Side-chain replacements in a nanobody against a Polynucleobacter stress-response A/B barrel protein

Target sequence: MKSTVANVAGYHHVSIYQLLPTALGASRTENTVKLRNWLNQIVANSPEIIGFELIQGNDSSDSANNILMRVVYRNTDGLAKTRSNPEHQKMMAWFSQVSDSKRMNVDYWVSA

Starting nanobody: EVQLVESGGGLVQAGGSLRLSCVASGITVSTSFLAWYRQPPGNERDWVATIYYESTVYADSVKGRFTVSRDNAKNTLYLQMNSLEPEDTATYYCWDYDNEIWGQGTLVTVSS

Computed backbone of the complex, before any changes:
Amino acid sequence: MKSTVANVAGYHHVSIYQLLPTALGASRTENTVKLRNWLNQIVANSPEIIGFELIQGNDSSDSANNILMRVVYRNTDGLAKTRSNPEHQKMMAWFSQVSDSKRMNVDYWVSA
Amino acid sequence: EVQLVESGGGLVQAGGSLRLSCVASGITVSTSFLAWYRQPPGNERDWVATIYYESTVYADSVKGRFTVSRDNAKNTLYLQMNSLEPEDTATYYCWDYDNEIWGQGTLVTVSS
Repeated sequence: MKSTVANVAGYHHVSIYQLLPTALGASRTENTVKLRNWLNQIVANSPEIIGFELIQGNDSSDSANNILMRVVYRNTDGLAKTRSNPEHQKMMAWFSQVSDSKRMNVDYWVSA
Repeated sequence: EVQLVESGGGLVQAGGSLRLSCVASGITVSTSFLAWYRQPPGNERDWVATIYYESTVYADSVKGRFTVSRDNAKNTLYLQMNSLEPEDTATYYCWDYDNEIWGQGTLVTVSS
């Protein structure tokens, strides 16, 4: 099974992380819905983002709680623009309170 | 190894000012995605402000009173706090979004 977003030419920011079982009075499931909705809103309003996927693990172990996020930017200016977006900054502030703070990131180019 | 060390906290009267410092090592402050957070006694951490290159964003509760700046030669992030109120009493932390590293914090107490 192949991810078509992974083949989009551009600058890829890939993250793997988990949300806490409970945070800010909400369950992991509730916070995952909020995360997904907030990310979808940011992506919809961010023309610099040309690819996006959010994939959750699919078994019942702790590894099943891993989330893989891929954001594809046209170029590195797009990353900088996203990080300067106040709505993204608000989401990241919230994210820091609901995640396990063990996020792993990798950035790289995919050529056409 | 990334390290963030906050300082400059103390006791101040309402209406007063303080400047907090966050000295960084292992990252370059001028190009990093950094924030100030605070934790009031007995409460969860609250976002205060974020800086990335020339972009700064403030929480509504501090807008107009607090200013983020940096000194690139000293690799230091600052938080200038003016017109302090008792509600600003908290331990203040700097935060590195990409490495998910907190400092140890510096306590600010604002008396009426």

The site on this stress-response A/B barrel domain-containing protein comprised helical residues between Leu79 and Ser96, loop residues Ser99, Ser101 and Arg103, and strand residue Asn105. Each chain is numbered sequentially, without an antibody numbering scheme, and all replacements were in the nanobody. The structures were modeled, so every effect on binding is a prediction rather than a measurement. Each mutant was built on, and compared with, the running best, initially the starting nanobody.

Thr50→Pro, in CDR2, had a negative predicted effect. The threonine had rested against target Gln89, and the mutant could not be placed reliably on the target. Proline lacks a backbone NH and restricts the chain, so it may have distorted this part of the nanobody.

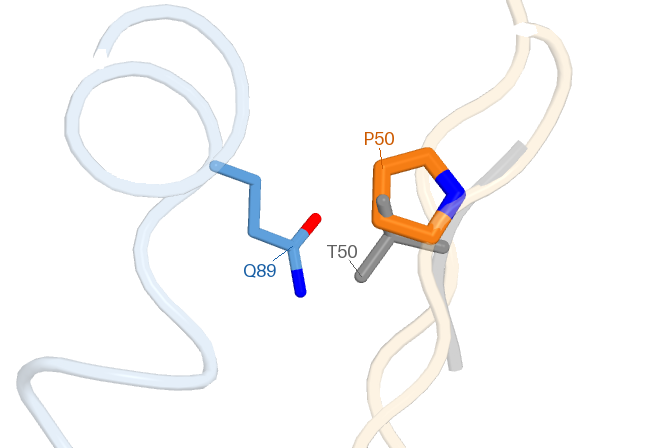
Thr50→Pro overlaid on the earlier pose near target Gln89, with the old side chain gray, the new one orange and target residues blue. Only one of the repeated predictions is pictured each time, with dashes for its possible hydrogen bonds; the discussion ignores those that don't recur across predictions.

Phe33→Gly, in CDR1, was expected to reduce affinity. The ring had lain against target Arg83, His88, Gln89 and Met92, and no dependable binding position emerged without it. Glycine probably left that patch uncovered.

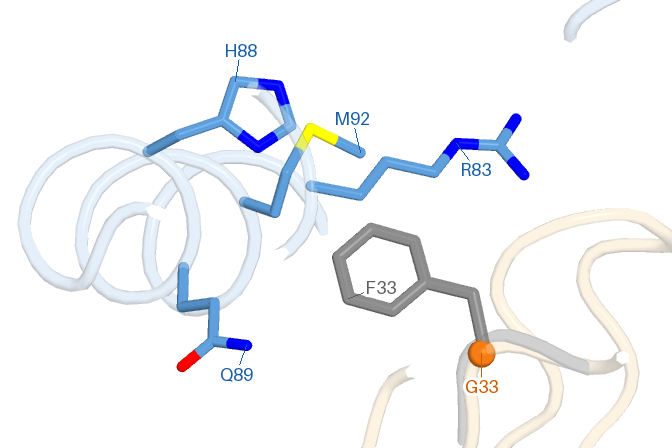
Phe33→Gly overlaid on the earlier pose, with target Arg83, His88, Gln89 and Met92.

Phe33→Asp + Ser55→Asn + Tyr97→Arg was less likely to bind, by the model, and its placement was uncertain. Besides the ring at 33, it replaced a CDR2 serine hydrogen-bonded to the backbone of target Ser84 and a CDR3 tyrosine lying against target Met92. Two charges near that methionine may have been costly, but the replacements could not be judged separately.

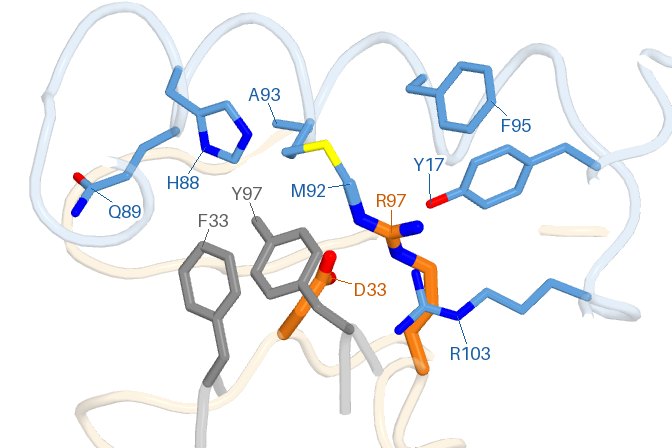
Tyr97→Arg and Phe33→Asp, with target residues including His88, Gln89, Met92 and Arg103.

For Phe33→Trp the predicted effect was positive, and it became the running best. Tryptophan kept the contacts with target Arg83, His88 and Met92 but lost the one with Gln89. The contacts alone did not explain the gain, though the broader ring may have covered the patch better.

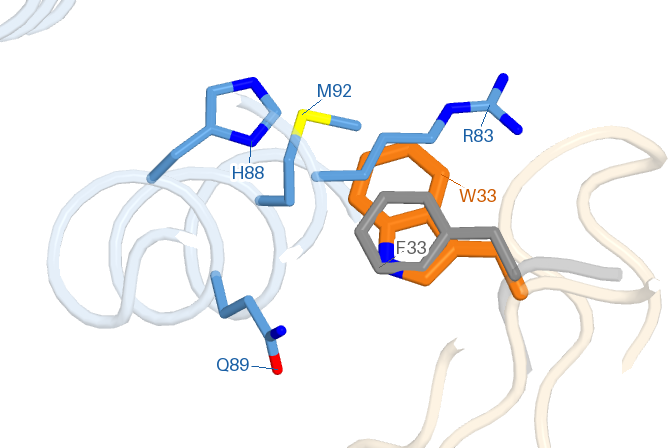
Phe33→Trp beside target Arg83, His88, Gln89 and Met92.

Ser30→Arg + Tyr53→Gln + Tyr97→Gly was expected to enhance affinity, and all three were carried forward. Position 30 in CDR1 made no lasting contact before or after, while Gln53 in CDR2 only grazed target Ala80. Gly97 gave up the tyrosine's contact with target Met92 and its backbone hydrogen bond to Arg103.

The nanobody also shifted, forming hydrogen bonds from Trp33 to the backbone of target Arg83, from Tyr37 to target Gln89 and from Arg45 to target Ser96. In exchange, Trp33, Tyr37 and Trp47 lost their respective contacts with target Met92, Ser96 and Ala93. Removing the bulky Tyr97 may have allowed this reseating, but no mutant isolated it.

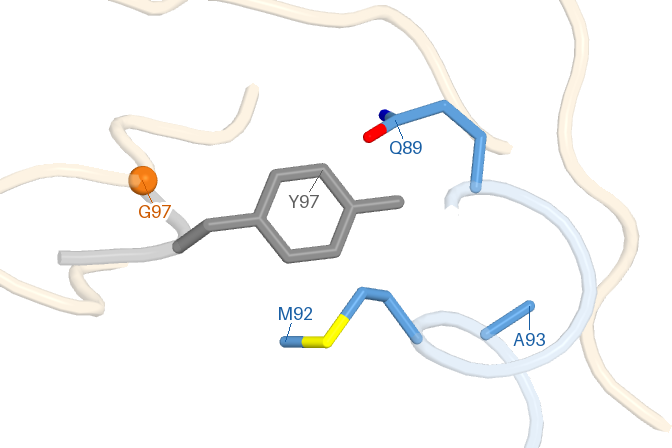
Tyr97→Gly near target Gln89, Met92 and Ala93.

Tyr52→Glu, in CDR2, had a strongly negative predicted effect. The tyrosine had lain against target Ala80 and Arg83 and hydrogen-bonded to the arginine. Glutamate could in principle pair with that arginine, yet no credible complex was obtained, suggesting that a negative charge was no substitute for the ring's surface.

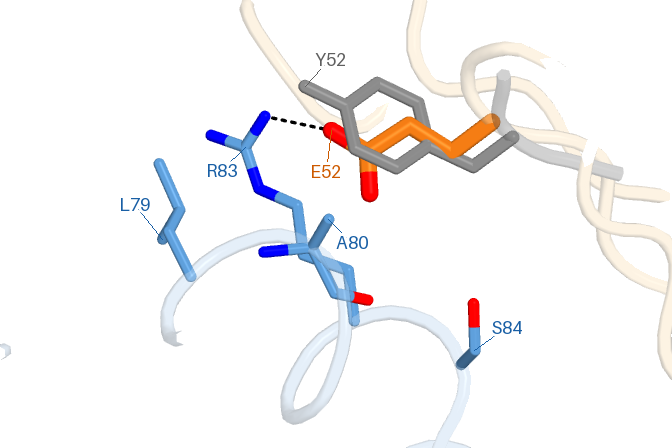
Tyr52→Glu beside target Leu79, Ala80, Arg83 and Ser84.

With Val57→His, also in CDR2, the nanobody was less likely to bind, by the model. Histidine retained valine's contact with target Ser84 and added a hydrogen bond to it. However, Trp47 lost touch with target Lys90, and Thr50 with target Gln89. The larger side chain may have gained its bond at its neighbors' expense.

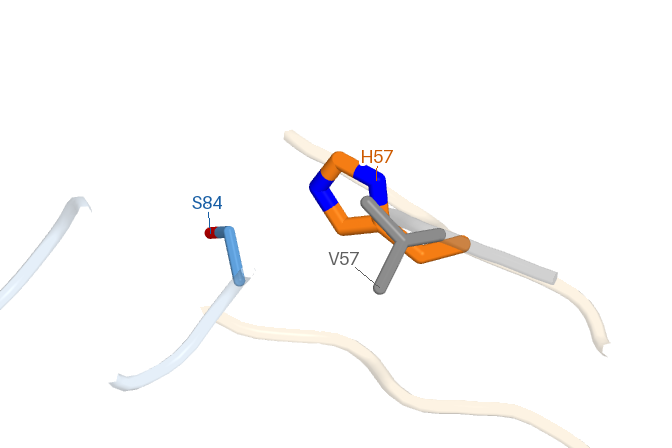
Val57→His next to target Ser84.

Tyr52→Arg + Ser55→Asn + Asp98→Glu was expected to reduce affinity sharply. The mutant had no reliable binding position. It put a positive charge where Tyr52 had met target Arg83 and lengthened the CDR3 aspartate that formed a salt bridge with the same arginine; Ser55 had only brushed target Ser84. Repulsion and poorer salt-bridge geometry were both plausible causes.

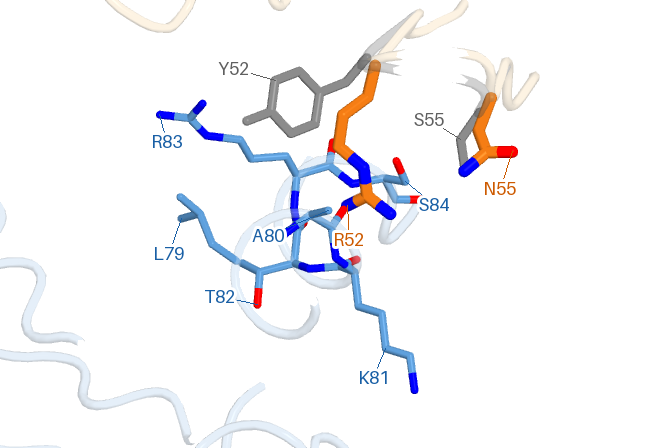
Tyr52→Arg and Ser55→Asn overlaid on the earlier pose, with target Leu79 through Ser84.

Val57→Thr + Glu100→Asp had a strongly positive predicted effect and became the running best. Threonine, similar in shape to valine, stayed against target Ser84 and added a hydrogen bond to its backbone. In CDR3, the shorter Asp100 traded glutamate's salt bridge with target Arg103 for close contact and hydrogen bonds with target Ser96 and Ser101.

Trp33 regained target Met92 and Gln89, now hydrogen-bonding to the latter, while Arg45 lost target Ser96 and Gln97, and Trp47 lost target Lys90. Compact polar groups appeared to suit the target's serines, although the two replacements' contributions could not be separated.

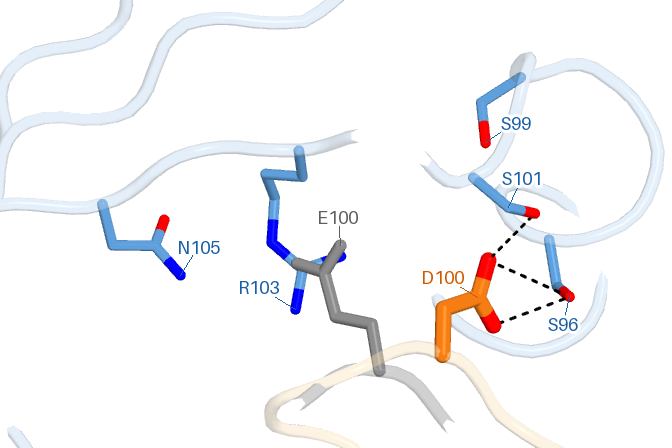
Glu100→Asp among target Ser96, Ser99, Ser101, Arg103 and Asn105.

Trp33→Phe + Asp100→Asn was much less likely to bind, by the model. Phenylalanine still touched target Arg83, Gln89 and Met92, but lost His88 and both of tryptophan's hydrogen bonds. The neutral Asn100 left the two target serines and bonded instead to the backbone of the target's own Asp100. Tyr52 also lost its bond to target Arg83, and new bonds from Tyr37 and Thr57 apparently did not compensate.

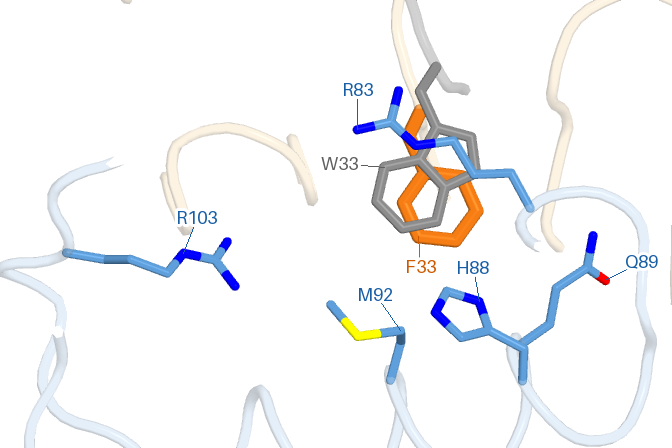
Trp33→Phe with target Arg83, His88, Gln89, Met92 and Arg103.

For Trp33→Arg + Gly97→Leu + Asp98→Tyr the predicted effect was strongly negative, and the model found no convincing placement. Arginine brought a like charge toward target Arg83, while tyrosine removed the acid that had paired with it. Leucine added bulk where Gly97 had by then formed a backbone hydrogen bond to target Arg103. Any of these could have contributed.

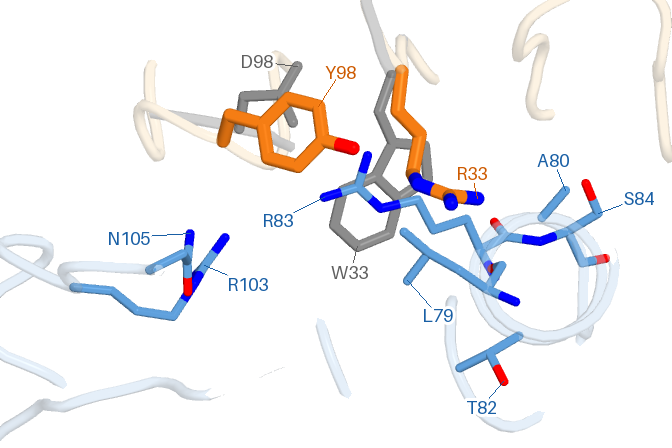
Trp33→Arg and Asp98→Tyr overlaid on the earlier pose, with target residues including Arg83, Arg103 and Asn105.

Thr50→Val + Tyr52→Asn + Asp100→Glu was expected to reduce affinity greatly. Valine lacked the hydroxyl with which Thr50 had bonded to target Gln89, asparagine lacked the ring that had covered target Ala80 and Arg83, and glutamate lengthened the side chain fitted between target Ser96 and Ser101. With the complex poorly defined, the loss could not be assigned to one replacement.

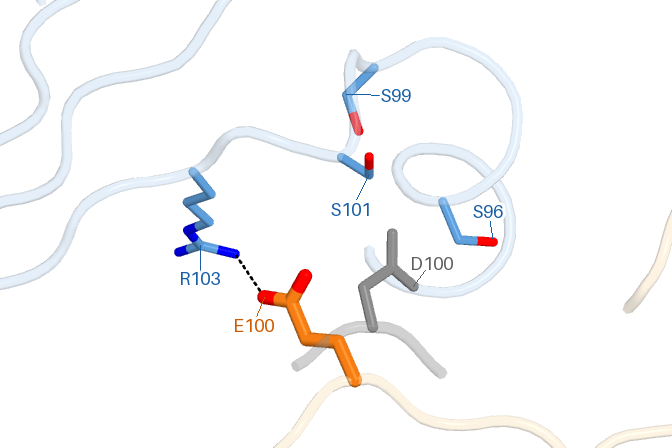
Asp100→Glu near target Ser96, Ser99, Ser101 and Arg103.

The model rated Trp33→Gln + Trp95→Met + Asp100→His far less likely to bind and gave it no dependable position. Both tryptophans, including Trp95 in CDR3, had lain against target Met92. Their smaller, flexible substitutes probably covered it less well, and histidine may have fitted poorly between the target serines that had bonded to Asp100.

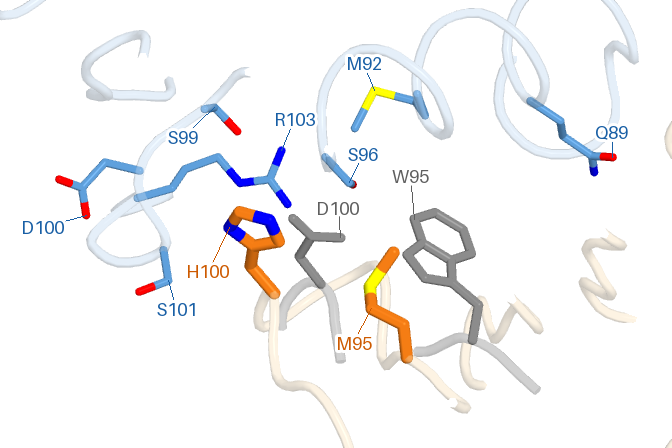
Asp100→His and Trp95→Met, with target residues including Met92, Ser96 and Ser101.

Trp33→Glu + Tyr52→Gln had a large negative predicted effect. Both rings that had contacted and hydrogen-bonded to target Arg83 were removed, and the nanobody's placement became uncertain. Polar side chains again seemed unable to stand in for aromatic surface, even with an acid available to the arginine.

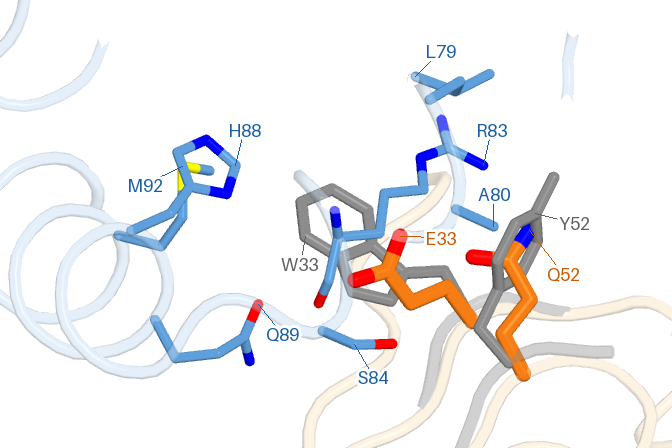
Trp33→Glu and Tyr52→Gln overlaid on the earlier pose, with target residues including Ala80, Arg83, His88 and Met92.

Trp33→Phe on its own was expected to reduce affinity sharply. The smaller ring, which has no NH donor, lost target His88 and the hydrogen bonds to target Gln89 and the Arg83 backbone. The nanobody shifted, with Tyr37 exchanging its bonds to target Gln89 for bonds to Ala93 and Ser96, and Trp47 leaving target Pro86. This replacement was thus enough for a large predicted loss, leaving the cost of the earlier Asp100→Asn unresolved.

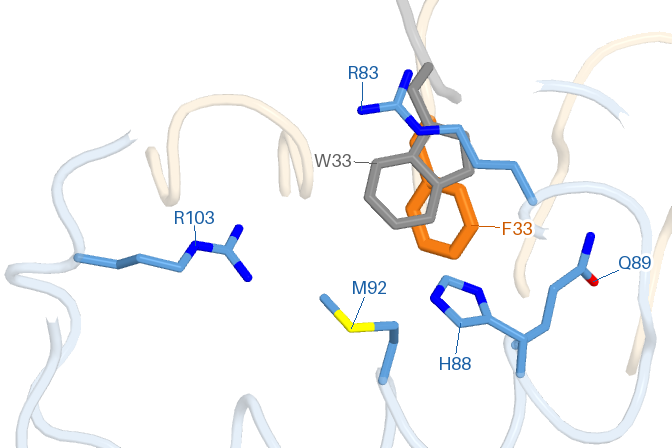
Trp33→Phe alone, with target Arg83, His88, Gln89, Met92 and Arg103.

For Ala35→Val, in CDR1, the predicted effect was negative. Either side chain only skimmed target Gln89, but with valine present Trp33 lost its contacts with target Gln89 and Met92. Tyr37, Glu44 and Arg45 gained contacts with target Met92, Leu24 and Ser96, respectively. The added bulk may have disturbed the seating of Trp33 by more than these gains could offset.

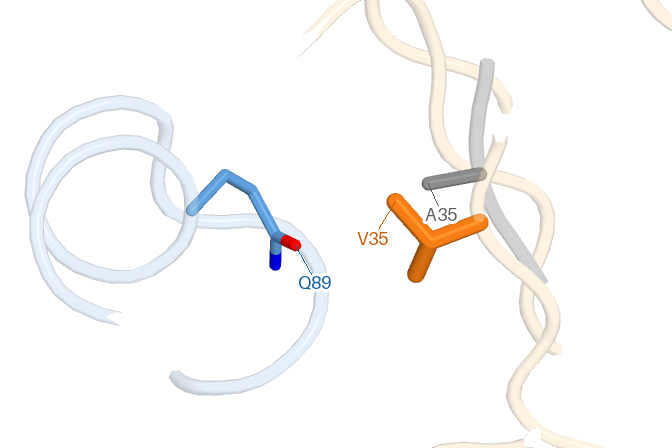
Ala35→Val near target Gln89.

The best design overall carried Ser30→Arg + Phe33→Trp + Tyr53→Gln + Val57→Thr + Tyr97→Gly + Glu100→Asp. By the model, it was far more likely to bind than the starting nanobody, and its interface was predicted with confidence.

Final nanobody: EVQLVESGGGLVQAGGSLRLSCVASGITVRTSWLAWYRQPPGNERDWVATIYQESTTYADSVKGRFTVSRDNAKNTLYLQMNSLEPEDTATYYCWDGDNDIWGQGTLVTVSS

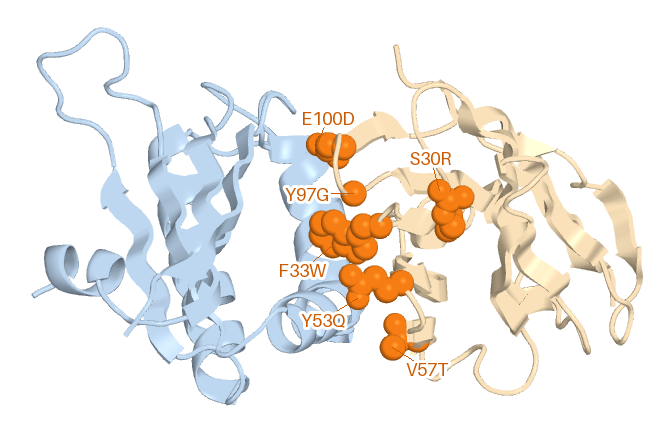
The final complex, with the target pale blue, the nanobody pale orange and side chains differing from the start as orange spheres.

Against this target, the predictions favored aromatic cover over the helical surface, edged with short polar side chains. The clearest preferences were nanobody Trp33, spanning target Arg83, His88, Gln89 and Met92, and nanobody Tyr52, against target Ala80 and Arg83. Around them, Asp98 paired with target Arg83, Thr50 and framework Tyr37 bonded to target Gln89, Trp95 covered target Met92, and framework Trp47 and Trp102 met target Pro86 and Ser96, respectively.

The predictions also favored Thr57 at target Ser84, Asp100 at target Ser96 and Ser101, and Gly97 near target Arg103, although each arrived with other replacements. They argued against smaller or charged residues at nanobody positions 33 and 52, proline at 50, and extra bulk at 35 or 57. An added hydrogen bond was not enough to improve predicted binding when neighboring contacts were lost.